# Editing a minibinder against an Acidobacteriota HTH protein

The target is a DNA binding HTH domain-containing protein from Acidobacteriota.

Target sequence: MIKAKMESLIDEMIDGGIRLEDALAEFEKCFILKALERHRGHLSNTAKFLGIHRNTLSSRLKTYKKVRTKRRS

Starting binder sequence: SIADIFEALLESGDEELARIFADAFEEALDTLLDRRIARAPDPEAAEARADRIDEKLDEVLDEFRRQIRERFGQ

Predicted complex (target, then binder):
Amino acid sequence: MIKAKMESLIDEMIDGGIRLEDALAEFEKCFILKALERHRGHLSNTAKFLGIHRNTLSSRLKTYKKVRTKRRS
Amino acid sequence: SIADIFEALLESGDEELARIFADAFEEALDTLLDRRIARAPDPEAAEARADRIDEKLDEVLDEFRRQIRERFGQ
Repeated sequence: MIKAKMESLIDEMIDGGIRLEDALAEFEKCFILKALERHRGHLSNTAKFLGIHRNTLSSRLKTYKKVRTKRRS
Repeated sequence: SIADIFEALLESGDEELARIFADAFEEALDTLLDRRIARAPDPEAAEARADRIDEKLDEVLDEFRRQIRERFGQ
């Protein structure tokens, strides 16, 4: 069943040094970005689809932009 | 808890949400594995470990996507 397969995956992630907090953060980022893409960048539609408040979505998107501060043009 | 979320998604009746969740889970873990390999003091050991994780990830996602088809694509 999915639960047993998930437990096996989690065991391998732990052995591999994948921290739960890092996995949750990366998943949240990927999920939100994919949902935003499917809703053509519309914040209100994306937030409604995600079941979160628009302000929560906006705040998280700002966090993702900080990851790009290393590059300069 | 993530397994519980997968089961809740199947019960939710929202196929699009369930598929986006699976795709995001896959991409997120792939990204984390690439990052681990790039930073590892022993890249060969890290790559071998990543391969094992990917194998388990494929097992989870194949099962979840199969259940999506059973519940929604029927």

Nothing here was measured: all structures and effects on binding are computed predictions.

## Helix 2 and the far end of helix 3

Are the binder edits Leu17Gly and Ile20Val, taken together, positive, negative or neutral for affinity?

Prediction: Positive, most likely, so this mutant becomes the best design so far. In helix 2, Gly17 nearly gives up leucine's contacts with target Phe31 and Phe49. Val20 keeps target Phe31 and Arg38 and trades Lys34 for Phe49, while binder Glu16 gains a hydrogen bond to target His39. Smaller side chains may let the helix settle differently against this aromatic patch.

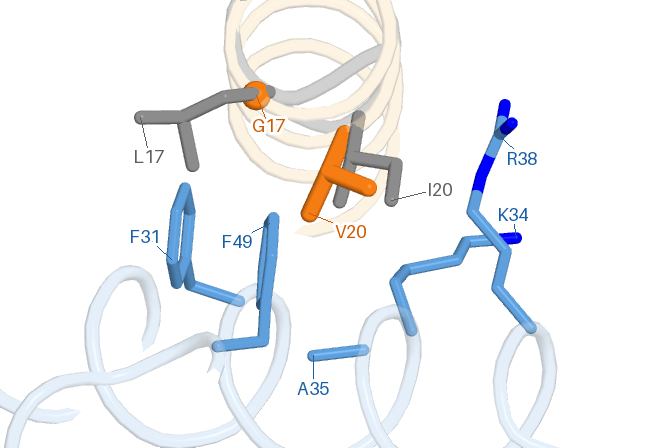
Ile20Val and Leu17Gly near target Phe31, Arg38 and Phe49, with old side chains gray, new ones orange and target residues blue. Dashes in these pictures mark polar contacts in a single prediction; the text follows the consensus of the predictions, so the two can differ.

Does the Glu16Tyr, Ala24His mutant bind more tightly or more loosely than the best design so far?

Prediction: Far more loosely, and both edits are dropped. No reliable bound arrangement emerges. Glu16 had bonded to target His39, and Ala24 sat against target Phe27, Cys30 and Phe31, where a histidine ring plausibly lacks room.

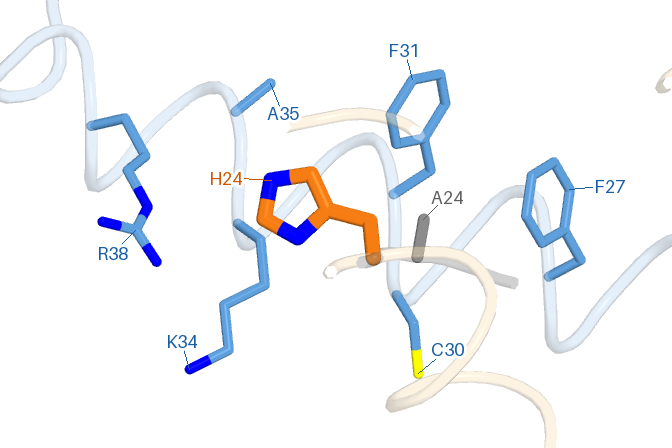
Ala24His near target Phe27, Cys30 and Phe31.

Does the Arg36Lys, Gln67Leu mutant bind less well than the best design so far?

Prediction: No, it binds better, and both edits carry forward. Lys36 hydrogen-bonds to the target backbone at Gly17 instead of Gly16. In helix 3, Leu67 rests against target Ile2, which glutamine only grazed, a hydrophobic pairing that may contribute to the gain.

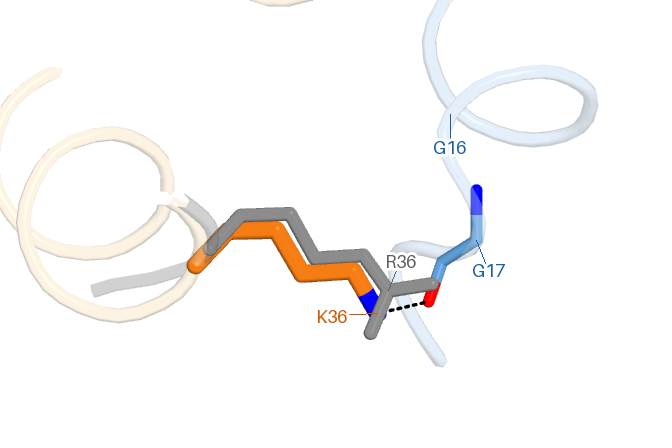
Arg36Lys beside target Gly16 and Gly17.

## Along helix 2

How does Ala24Val with Phe25Met rate for affinity: positive, negative or neutral?

Prediction: Negative, most likely, so neither is kept. Val24 touches the same target residues as alanine, while Met25 retains target Met6 and Phe27 but loses Leu9. Binder Glu16 also loses its bond to target His39. Crowding at 24 or thinner packing at 25 could be responsible.

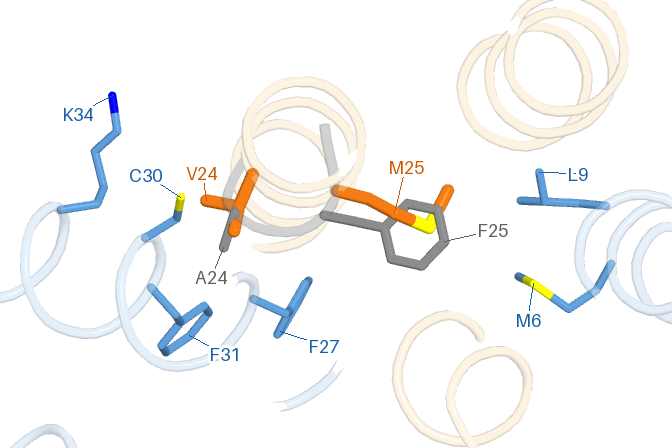
Ala24Val and Phe25Met near target Met6, Leu9, Phe27 and Phe31.

Would Asp30Ser, Leu32Phe and Ile53Leu together tighten or loosen binding?

Prediction: Loosen it greatly; the mutant has no dependable placement and is set aside. Previously, Asp30 touched target Arg71, Leu32 fitted against target Asp22, Ala23 and Glu26, and Ile53 in helix 3 met target Glu12 and Met13. Reshaping the two hydrophobic side chains may spoil the fit.

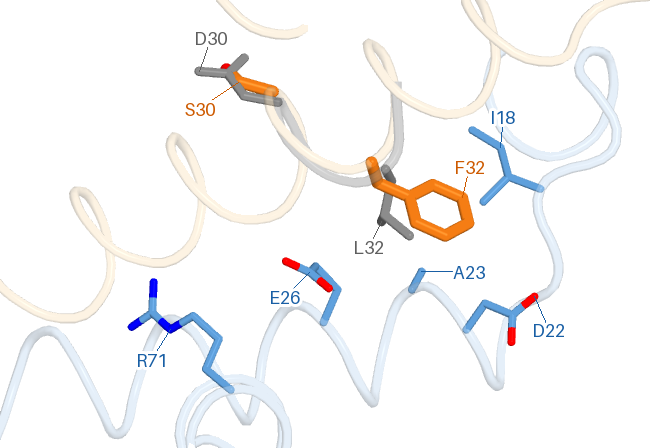
Leu32Phe and Asp30Ser with target Asp22, Ala23, Glu26 and Arg71.

Does the Val20Ile, Asp30His mutant hold the target less well than the best design so far?

Prediction: No, about as well, and neither edit is adopted. Ile20 adds target Ala35 to valine's contacts, while His30 lets go of target Arg71. Unless the effects cancel, either branched side chain suits position 20 and the Arg71 contact matters little.

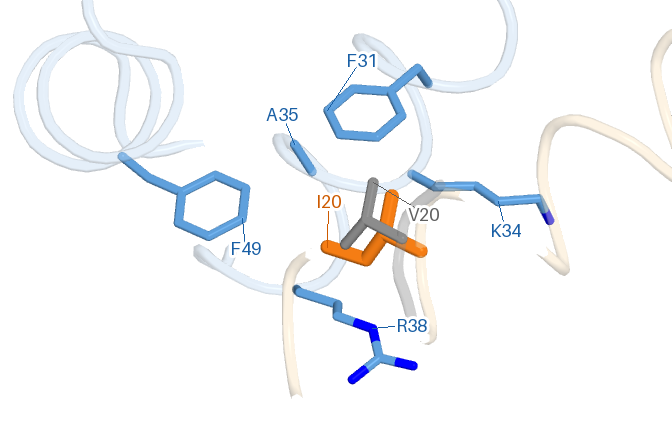
Val20Ile near target Phe31, Ala35, Arg38 and Phe49.

Is Ala24Asp with Leu29His positive, negative or neutral for affinity?

Prediction: Strongly negative, most likely, and both are discarded. No credible complex is found. Ala24 faced target Phe27, Cys30 and Phe31, and Leu29 touched target Met13. Burying charged or polar groups against such surfaces probably strips away their water with little in return.

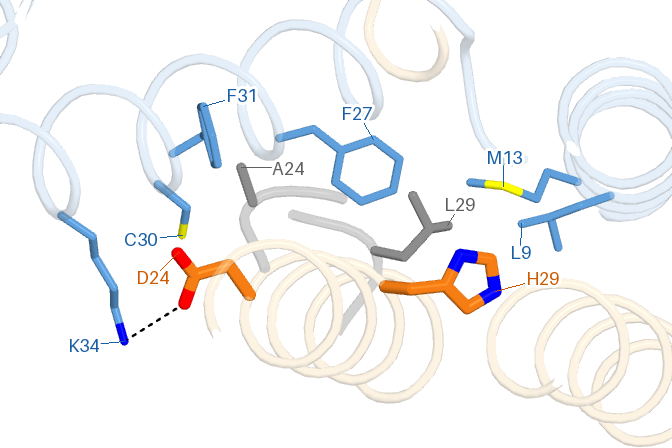
Ala24Asp and Leu29His near target Met13, Phe27, Cys30 and Phe31.

## The target's N-terminal helix and acidic patch

Do Val60Tyr and Glu63Asp make the binder grip more tightly or more loosely?

Prediction: Much more loosely, so neither stays. In helix 3, Tyr60 keeps target Lys5, Met6 and Leu9 and adds Ile2. Asp63 loses target Ile2 but forms a salt bridge with Lys5. These contacts do not explain so large a drop, though tyrosine may be too bulky here.

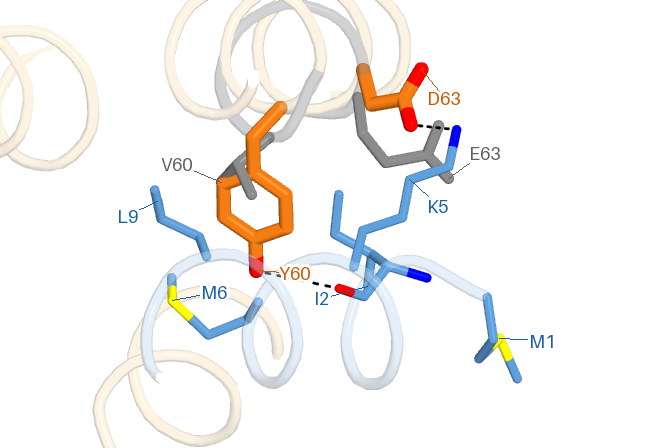
Val60Tyr and Glu63Asp near target Ile2, Lys5, Met6 and Leu9.

Is binding weaker with Glu7Ser and Arg35Tyr than in the best design so far?

Prediction: Yes, weaker, and the pair is dropped. In helix 1, Ser7 loses glutamate's contact with target Ile2. In helix 2, uncharged Tyr35 cannot replace arginine's salt bridge to target Glu26. Neither finds a lasting partner, so either loss could matter.

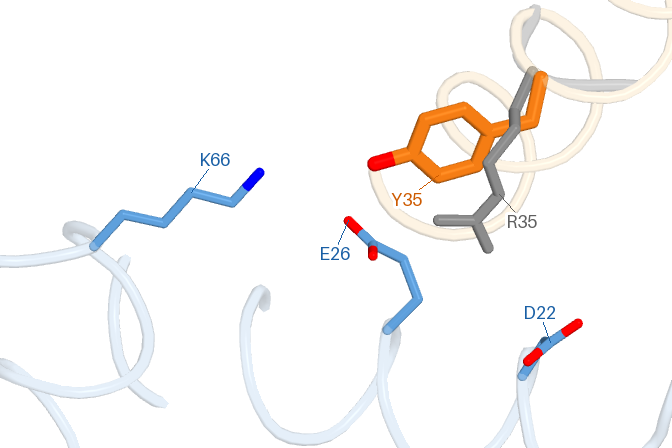
Arg35Tyr with target Asp22, Glu26 and Lys66.

Should Arg49Phe with Val60Ala count as positive, negative or neutral for affinity?

Prediction: Neutral, most likely, leaving the best design so far unchanged. In helix 3, Phe49 keeps target Gly16 and exchanges Asp15 for Glu12 and Met13. Ala60 withdraws from target Lys5, Met6 and Leu9. New packing may offset lost packing, or neither position may be decisive.

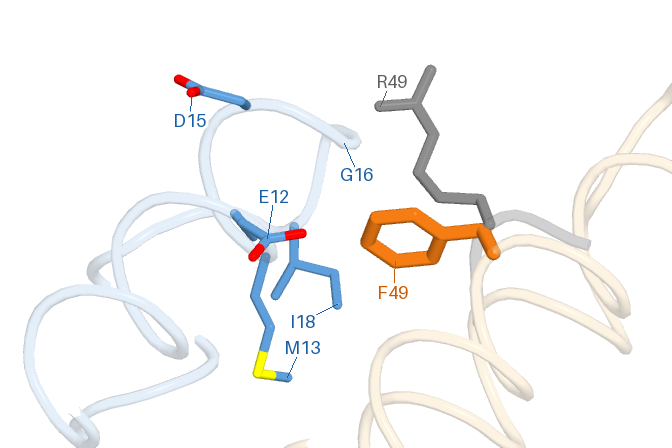
Arg49Phe near target Glu12, Met13, Asp15 and Gly16.

Is binding tighter or looser with Glu16Arg, Leu32Met and Arg35Leu?

Prediction: Far looser, and none is retained. Arg16 loses target His39 and Phe49 and merely brushes the like-charged Arg38. Met32 loses target Ala23, and Leu35 forfeits the salt bridge to target Glu26. Helix 2 seems to lose its footing at both ends.

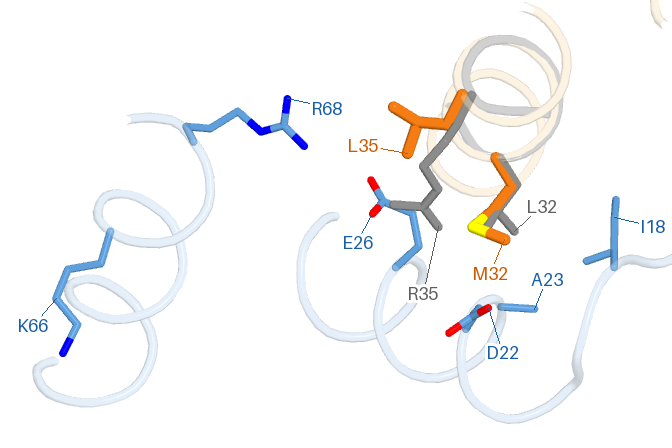
Leu32Met and Arg35Leu near target Asp22, Ala23 and Glu26.

Does the Arg35Lys, Lys36Phe mutant bind less well than the best design so far?

Prediction: Yes, less well, so it is set aside. Lys35 still pairs with target Glu26. Phe36 lies against target Gly16 and Ile18, but its ring cannot donate the hydrogen bond that lysine gave the target backbone. That loss may be the cost, or lysine may be a poorer partner than arginine at 35.

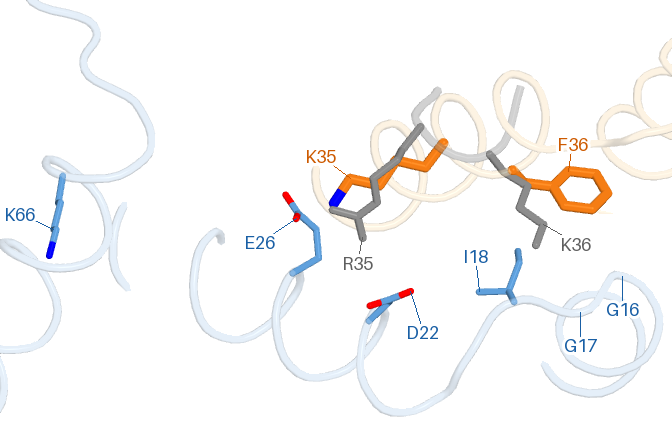
Lys36Phe and Arg35Lys near target Gly16, Gly17, Ile18 and Glu26.

## The target's aromatic patch and Glu26

What is the effect of Val20Ala, Ala24Pro and Phe64Met on affinity: positive, negative or neutral?

Prediction: Strongly negative, most likely, and all are dropped. Ala20 loses target Phe31, Arg38 and Phe49, Pro24 loses target Phe27, and Met64 only skims target Ile2 and Met6, which phenylalanine covered. Besides the lost packing, proline may distort helix 2.

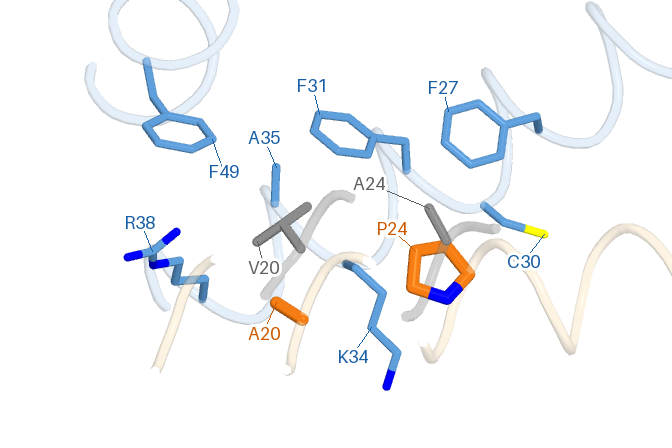
Ala24Pro and Val20Ala near target Phe27, Phe31, Arg38 and Phe49.

Does the Glu16Met, Thr31His, Arg49Gln mutant bind more tightly or more loosely than the best design so far?

Prediction: More tightly, and all three edits carry forward. Met16 gives up the hydrogen bond to target His39 and lies along Arg38 and Phe49. His31 adds a hydrogen bond to target Glu26, while Gln49 keeps target Gly16 but loses Asp15. Nonpolar packing at 16 and the new bond at 31 are both plausible contributors.

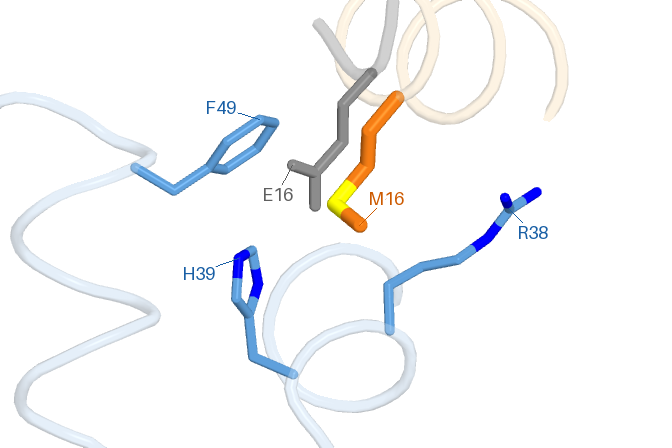
Glu16Met beside target Arg38, His39 and Phe49.

Do Glu7Leu and His31Asn weaken binding?

Prediction: No, they strengthen it, and both join the best design so far. Leu7 meets target Ile2 as glutamate did, but is presumably a better match for that hydrophobic side chain. Asn31 preserves the hydrogen bond to target Glu26 with a smaller group. Elsewhere, binder Glu59 gains a salt bridge to target Lys5.

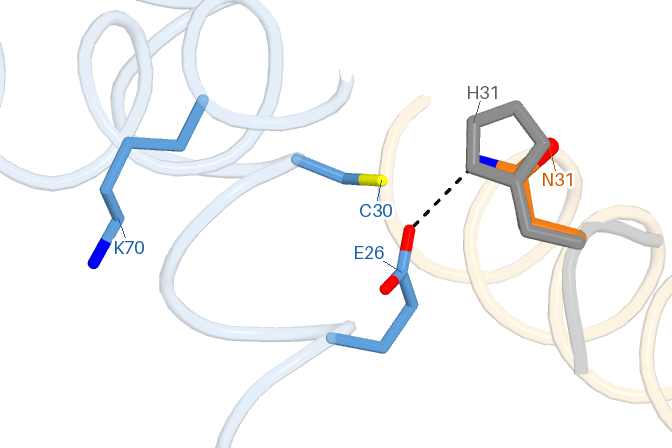
His31Asn near target Glu26 and Cys30.

Are Ile2Val, Val20Ala and Glu63Trp collectively positive, negative or neutral for affinity?

Prediction: Negative, most likely, so none is kept. Binder Val2 still touches target Met6, and Trp63 adds target Met1. Ala20, however, retains only target Phe31, losing Lys34, Ala35 and Arg38. Alanine may be too short to span this patch.

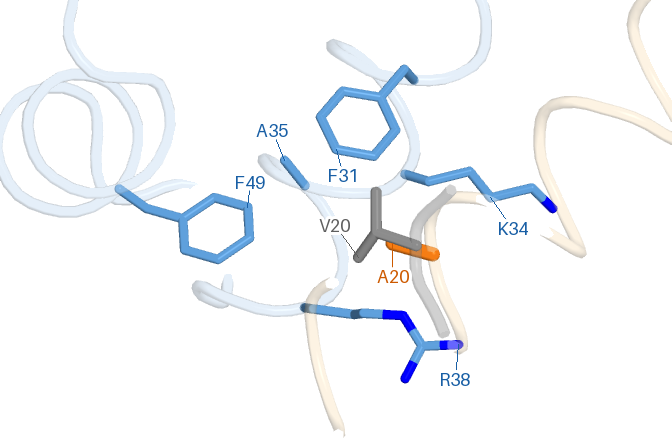
Val20Ala near target Phe31, Lys34, Ala35 and Arg38.

## Around target Phe27 and along binder helix 3

Would the Ala28Thr, Leu32Phe, Arg52Pro mutant bind more tightly or more loosely?

Prediction: Far more loosely, and it is discarded. Thr28 keeps target Glu26 and Phe27 but loses Cys30, while Phe32 has the same neighbors as leucine. Pro52 removes a salt bridge to target Glu12. Proline may also disrupt helix 3, and the added bulk may crowd helix 2.

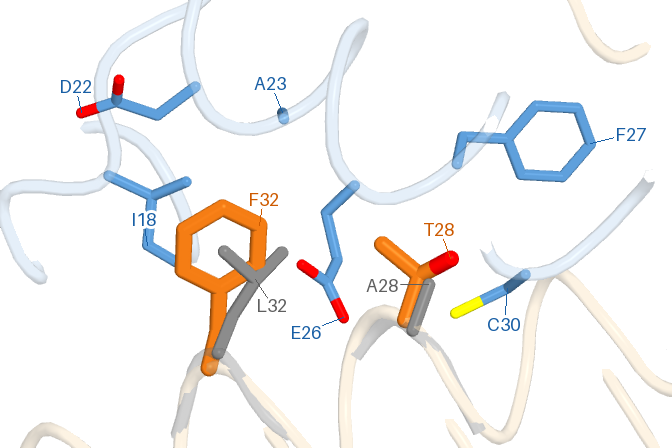
Leu32Phe and Ala28Thr near target Ala23, Glu26, Phe27 and Cys30.

Does the Phe21Val, Gln49Asn, Glu63Met mutant bind less well than the best design so far?

Prediction: Yes, much less well, and the edits are dropped. Val21 keeps target Phe31 but no longer reaches Phe27. Asn49 has only a faint contact left with target Gly16, while Met63 adds target Met1. Losing the aromatic ring that met two target phenylalanines is a likely cause.

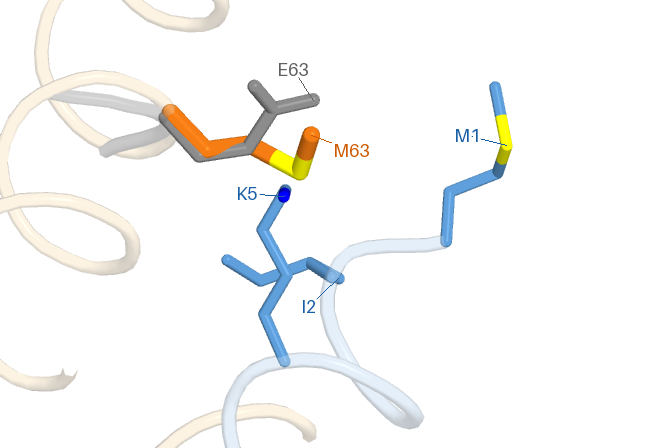
Glu63Met near target Met1, Ile2 and Lys5.

How does Phe21Val with Ala28Arg rate for affinity: positive, negative or neutral?

Prediction: Strongly negative, most likely, and neither is adopted. The binder cannot be placed with any certainty. Phe21 had met target Phe27 and Phe31, and Ala28 was tucked against target Glu26, Phe27 and Cys30. The pair may open a gap at one site and overfill the other.

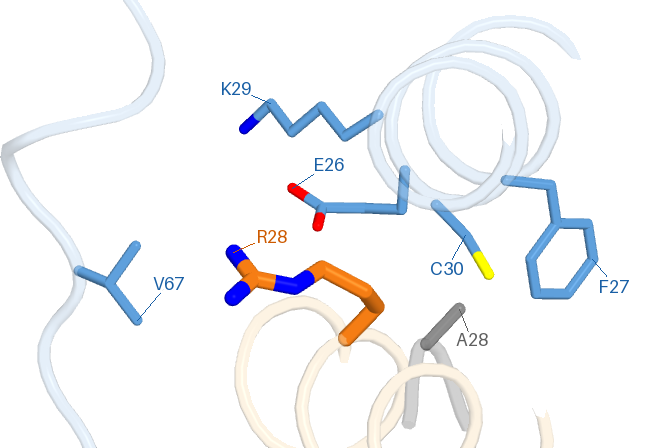
Ala28Arg near target Glu26, Phe27 and Cys30.

## The whole interface

The best design overall carries Glu7Leu, Glu16Met, Leu17Gly, Ile20Val, Thr31Asn, Arg36Lys, Arg49Gln and Gln67Leu. It is predicted to bind far better than the starting binder, with a confidently modelled interface.

Final binder sequence: SIADIFLALLESGDEMGARVFADAFEEALDNLLDRKIARAPDPEAAEAQADRIDEKLDEVLDEFRRLIRERFGQ

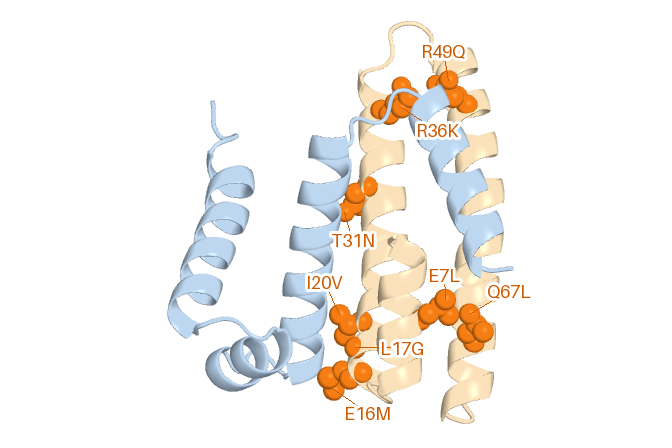
The final complex, with the target pale blue, the binder pale orange and side chains that differ from the start as orange spheres.

What does this target want from a binder?

Every mutant combines edits, so preferences at single positions are inferences. The predictions favor a close hydrophobic fit between binder helix 2 and target Phe27, Cys30 and Phe31: alanine at binder positions 24 and 28, phenylalanine at 21 and 25, and valine or isoleucine at 20. Farther along, they favor binder Leu32 against target Ala23.

Around this core, they favor binder Arg35 and a hydrogen-bond donor at 31 for target Glu26, and a donor at 36 for the target backbone at Gly16 or Gly17. Nonpolar side chains appear to suit the edges, with binder Leu7, Phe64 and Leu67 around target Ile2 and binder Met16 against target Phe49. Binder position 49 seems tolerant.

They disfavor bulk or charge at binder positions 24 and 28, smaller side chains at 21, alanine at 20, replacing Leu32 or Arg35, proline within the helices and possibly a large ring at 60.